The target is a bacterial CRISPR-associated protein.

Target sequence: MYLVFSHSLTKEQEEDARKSLKIDKFIYMPDELKNIWANINPYGELPTDDIQKIKDYLYDNAKKGDFILIQGDFGAVFNLVKWCFENDFVPVYSTTKRVHQEKTLKSGQVESRKIFKHVNFRRYI

Starting minibinder sequence: SAEFEEAKRLARELVAEFDAMSDWQVQKYLANPKGYNYFISLLNQYQRLLDEEGDPSDDELTREVERMFSRAVRASYELGPAYKAAVNQ

Every structure and every change in binding described here is predicted, not measured.

The first trial makes the substitution L50I in binder helix 3, where the leucine only grazes target R98. Once it is introduced, the predicted interaction stays about the same. The backbone of I50 hydrogen-bonds to R98, but binder E53 and G54 lose their backbone bonds to target K114, perhaps an even trade. The starting design remains the current lead.

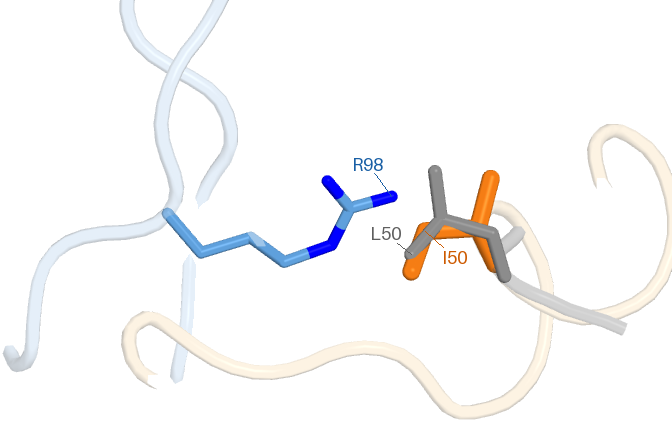
L50I beside target R98, with the old side chain in gray, the new one in orange and target residues in blue. Dashes in these pictures mark polar contacts in a single prediction; the text counts only contacts that most of the models share.

Next come R63Q and S76N in helix 4. Binder R63 hydrogen-bonds to the backbone of target T96, near the like-charged target R122, while S76 touches target F78 and bonds to K82. Predicted binding remains comparable, and neither substitution is kept. N76 preserves the serine's contacts and Q63 has no stable partner, a loss that added contact with target K82 and K114 may offset.

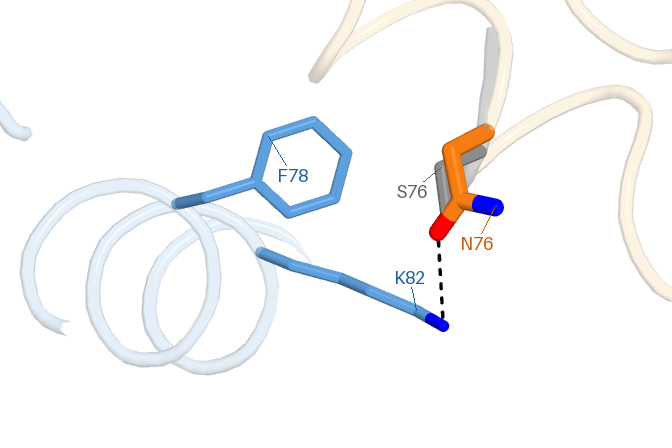
S76N with target F78 and K82.

Y36I and S76Q change two binder residues that lie against target F78. Afterward, the binder is predicted to hold the target far more loosely than the current lead does. No reliable bound structure emerges, so the cause is unclear, though either change could disturb the fit around F78.

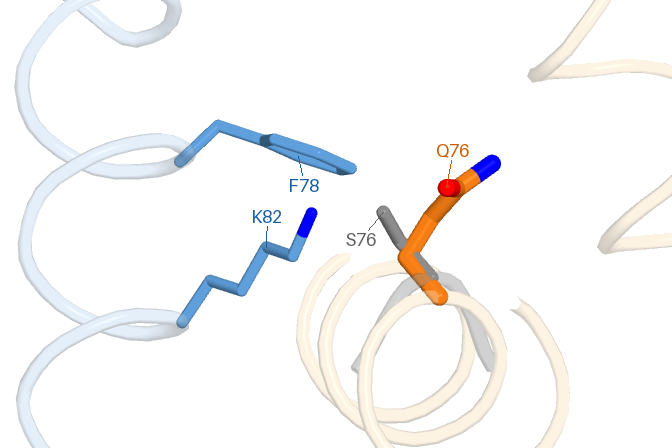
S76Q with target F78 and K82.

L30W enlarges a helix 2 residue touching target F78, and D59Y replaces a helix 4 aspartate resting against target K97. Per the model, binding moves sharply downward. The binder cannot be placed with confidence, possibly because one or both aromatic rings lack room.

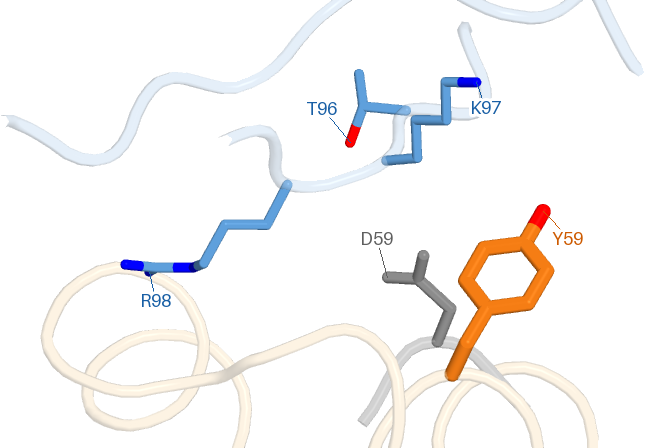
D59Y with target T96, K97 and R98.

Binder I40, in helix 3, sits against target F74, G75 and F78. Swap in I40N and the design is predicted to be a much weaker binder. The bound arrangement becomes uncertain. A likely reason is that a polar amide gives up water on this hydrophobic patch and gains little in return.

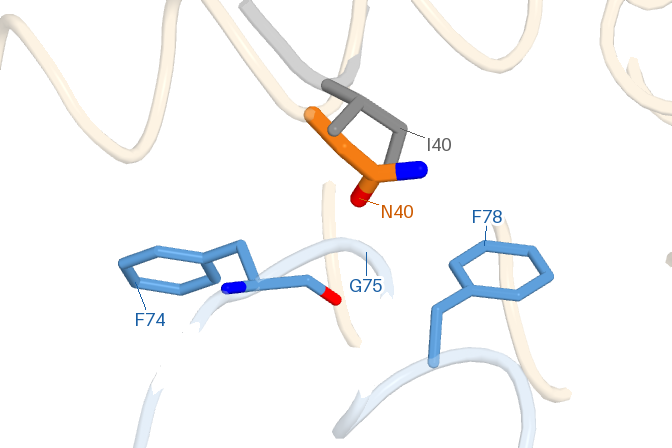
I40N with target F74, G75 and F78.

D55E lengthens a loop residue that skims target R98 and K114, while F69W enlarges a helix 4 ring nestled among target F74, V77, F78 and Y124. Once both are introduced, the predicted interaction weakens greatly. No dependable complex results. Crowding by tryptophan is plausible, but its effect cannot be separated from that of D55E.

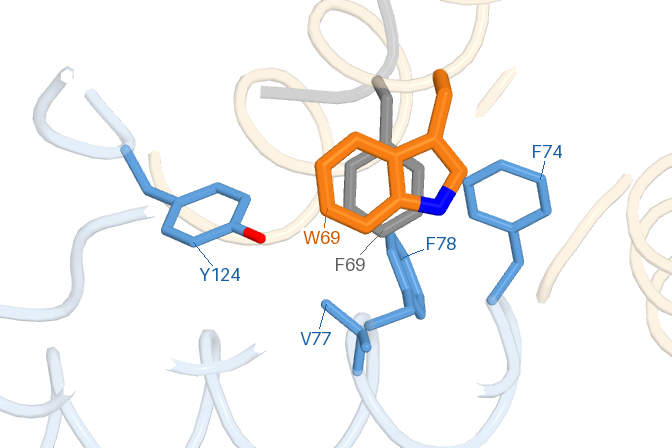
F69W with target F74, V77, F78 and Y124.

E53A trims a glutamate at the end of helix 3, whose backbone hydrogen-bonds to target K114. Predicted binding improves, and this design becomes the current lead. Binder positions 53 and 54 both lose their bonds to K114, but binder D55 now lies against it and D59 bonds to the backbone of target R98. The neighboring loop may be settling into a better position.

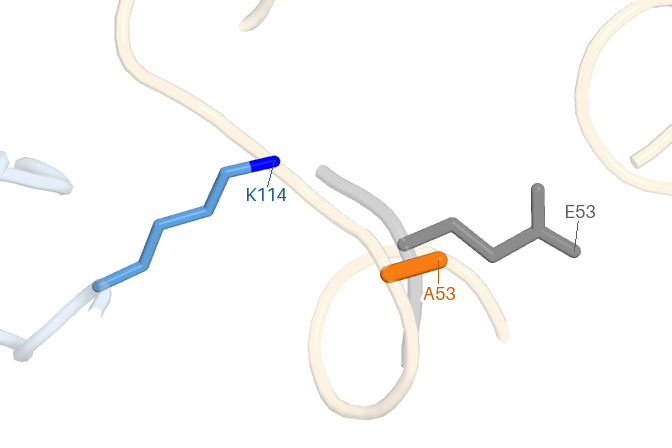
E53A with target K114.

On that background, F39L alters a helix 3 contact with target F78, and V73I extends a helix 4 residue touching target F78, V81, K82 and F85. The binder is now expected to hold on more tightly than the current lead, so both are carried forward. L39 has no lasting target contact, I73 additionally reaches target Y124, and binder R67 no longer sits near the like-charged target R122. Fuller hydrophobic packing may help, although neither substitution is tested alone.

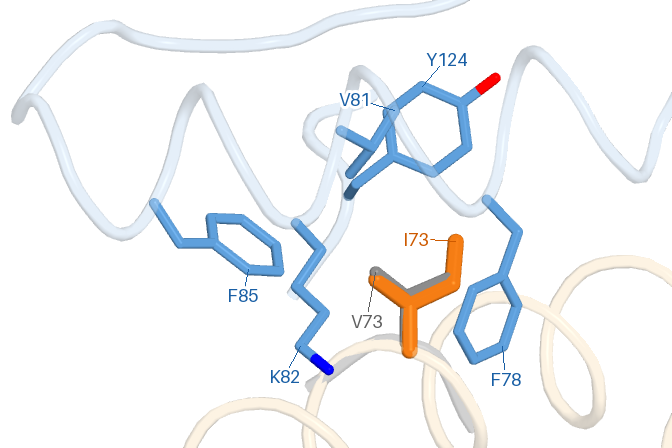
V73I with target F78, V81, K82, F85 and Y124.

A75V changes a helix 4 residue with no regular target partner, and S76A removes the hydroxyl that bonds to target K82. Per the model, binding moves neither clearly up nor down, and the current lead stands. A76 touches target F78 and K82 without the hydrogen bond, and binder L30 loses contact with F78. The bond appears dispensable, at least in this pairing.

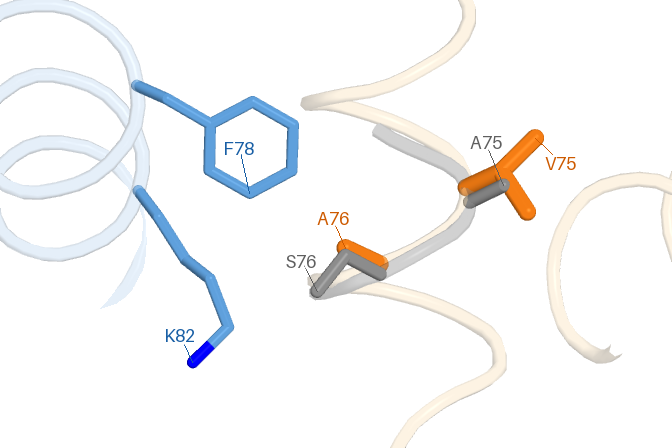
S76A and A75V with target F78 and K82.

Binder A7 lies in helix 1, clear of the target. Swap in A7V and the predicted result is a far weaker binder. No trustworthy complex is obtained, and the interface contacts offer no explanation.

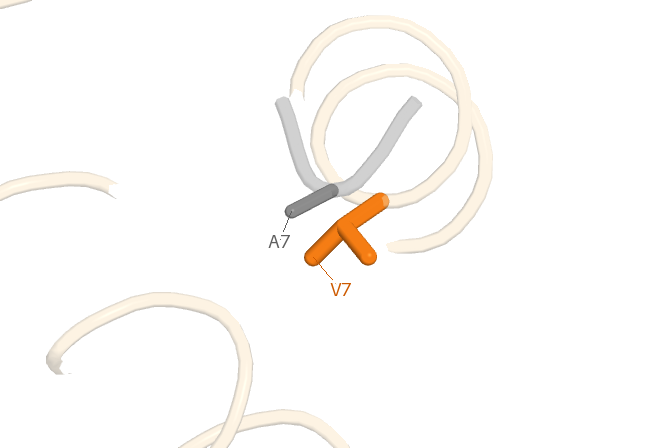
A7V, with no target residue close enough to show.

R63K keeps the positive charge of the binder arginine that bonds to the backbone of target T96. Once it is introduced, the modelled interaction weakens. K63 finds no stable partner, and binder G54 loses a backbone bond to target R98. Arginine's reach and hydrogen-bonding geometry may matter, although glutamine lost the T96 bond without a net penalty when paired with S76N in the starting design.

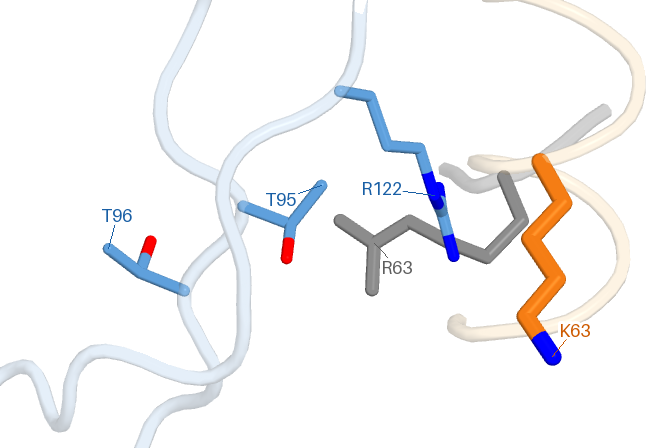
R63K with target T95, T96 and R122.

R74F replaces a helix 4 arginine that lies against target F85 and I125 and hydrogen-bonds to the I125 backbone. Predicted binding deteriorates severely. The new ring touches the same residues but cannot make that bond, and a new backbone bond from binder L50 to target R98 does not compensate. This site seems to need arginine's polar tip as well as its nonpolar stem.

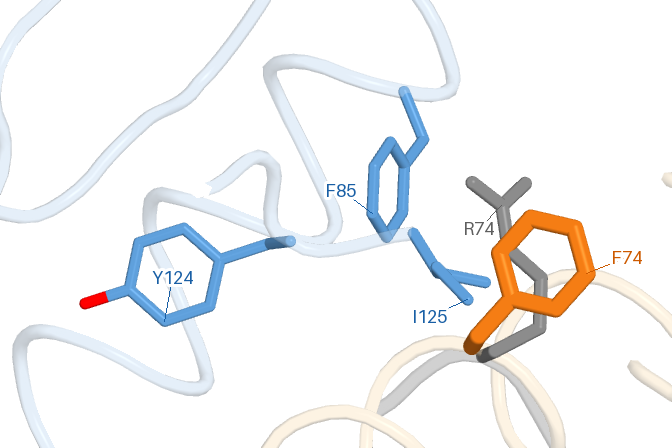
R74F with target F85, Y124 and I125.

D51G removes a helix 3 side chain that only brushes target R98 and F116. Afterward, the binder is predicted to grip the target more tightly, and it becomes the current lead. The G51 backbone bonds to R98, binder L50 settles against that same arginine, and binder R63 and E66 both bond to target T95. Glycine usually destabilizes a helix, but near the helix end its flexibility may allow a closer approach to the target strand.

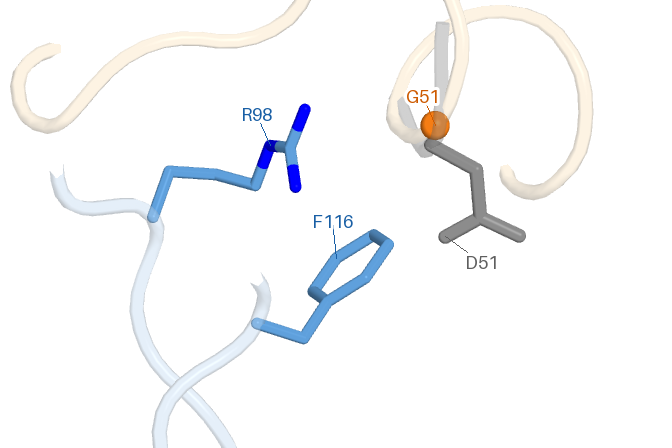
D51G with target R98 and F116.

E52L, at a helix 3 position with no persistent target contact, is combined with S76A, where the serine touches target F78 and bonds to K82. Per the model, binding moves far downward. A76 retains only F78, binder L50 and G51 lose their contacts with target R98, and binder R63 loses its bond to target T95. This pair alone cannot show which substitution is responsible.

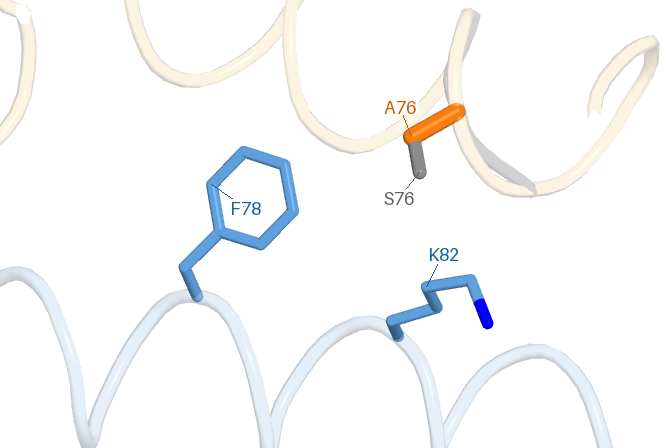
S76A with target F78 and K82.

The following trial changes only binder E52, leaving S76 in place. Swap in E52L and the design again ends up a much weaker binder in the prediction, so this substitution suffices for a large loss. L52 does not engage the target, yet binder L50, D59 and R63 lose contacts with target F116, R98 and T95 respectively, while binder E66 gains a salt bridge to target R122. The glutamate may indirectly help to position this stretch.

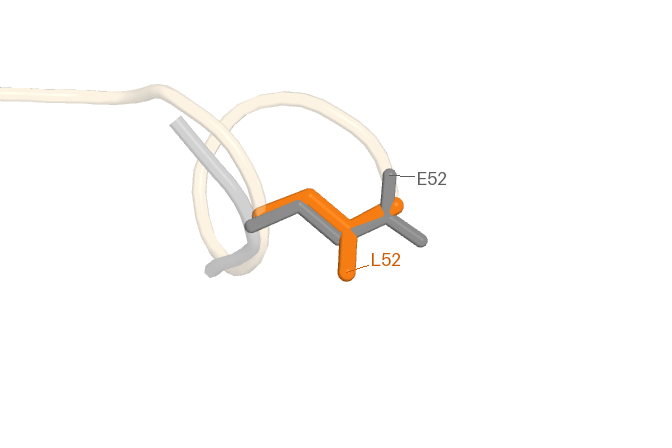
E52L, with no target residue close enough to show.

E17K reverses a charge in binder helix 1, outside the interface. Once it is introduced, the computed interaction weakens. K17 also stays clear of the target and no contacts change, so any electrostatic explanation is speculative.

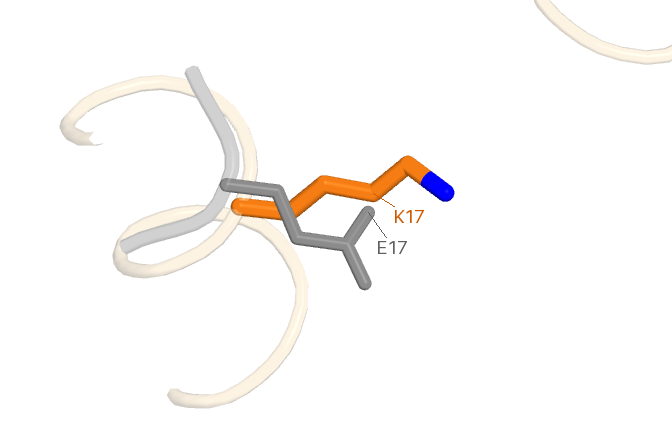
E17K, with no target residue nearby.

A31G removes a methyl group in binder helix 2 that has no consistent target contact. Predicted binding deteriorates greatly. G31 has no partner either, but binder L50 parts from target R98, and binder R63 and E66 lose their bonds to target T95. A more flexible helix 2 might shift how the whole binder sits.

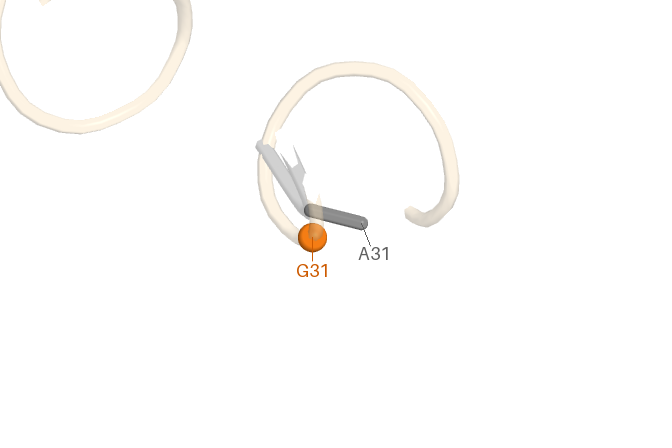
A31G, with no target residue nearby.

Q25E in helix 2 and G35N in helix 3 alter binder residues that do not regularly meet the target. After both, the binder is expected to hold on far more loosely than the current lead. Its placement becomes unreliable. A disturbed fold is possible, but contacts do not explain the loss.

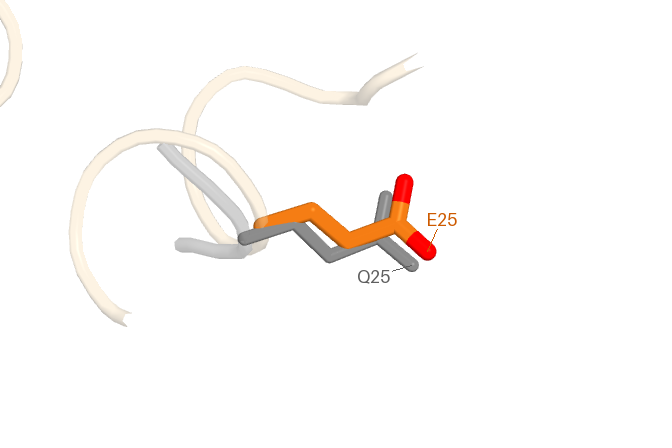
Q25E, with no target residue in range.

A7V, at the noncontacting helix 1 position, is now tried on the lead that carries D51G. Per the model, binding moves neither appreciably up nor down, and the substitution is not kept. V7 stays off the target. The contrast with its earlier large loss could reflect the changed background or variability in the predictions.

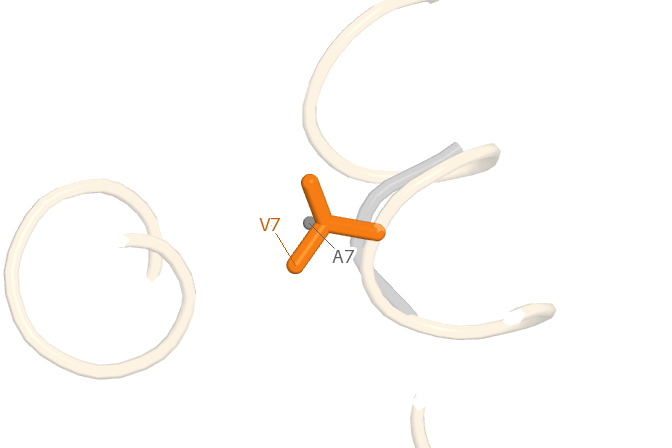
A7V, with no target residue in range.

The best design overall carries F39L, D51G, E53A and V73I. It is predicted to bind far better than the starting design, with a confidently modelled interface.

Final sequence: SAEFEEAKRLARELVAEFDAMSDWQVQKYLANPKGYNYLISLLNQYQRLLGEAGDPSDDELTREVERMFSRAIRASYELGPAYKAAVNQ

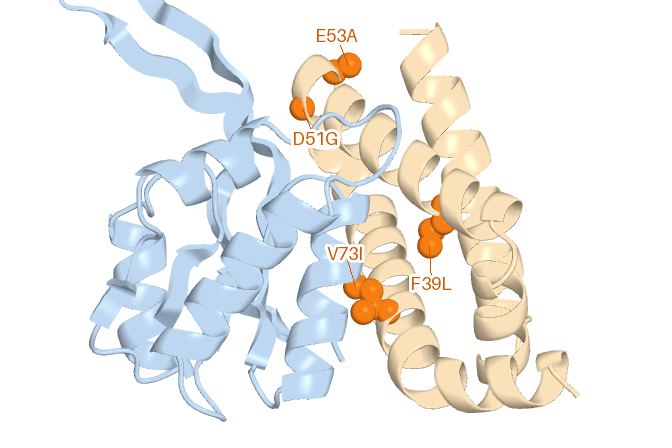
The final complex, with the target in pale blue, the binder in pale orange and the side chains that differ from the start as orange spheres.

The predictions favor a binder that covers the target's hydrophobic patch of F74, V77, F78, V81, F85 and Y124 with well-fitted nonpolar side chains. Binder I40, L43, F69 and I73 form the center, with L30, Y36 and Y77 around them. Polar contacts frame this patch: binder N44 bonds to target D73 and F74, and binder S70 and R74 to the backbone of target I125. Arginine is favored over phenylalanine at binder position 74 and over lysine at 63, while position 76 tolerates asparagine or alanine in certain pairings.

Along target T95 to R98, the predictions favor hydrogen bonds from binder G51, D59, R63 and E66, helped by small residues at binder positions 51 and 53. They disfavor a polar residue at binder position 40 and the tested pairs that put larger aromatic rings into the interface. They also favor keeping binder E17, A31 and E52, which matter to predicted binding even without a lasting contact with the target.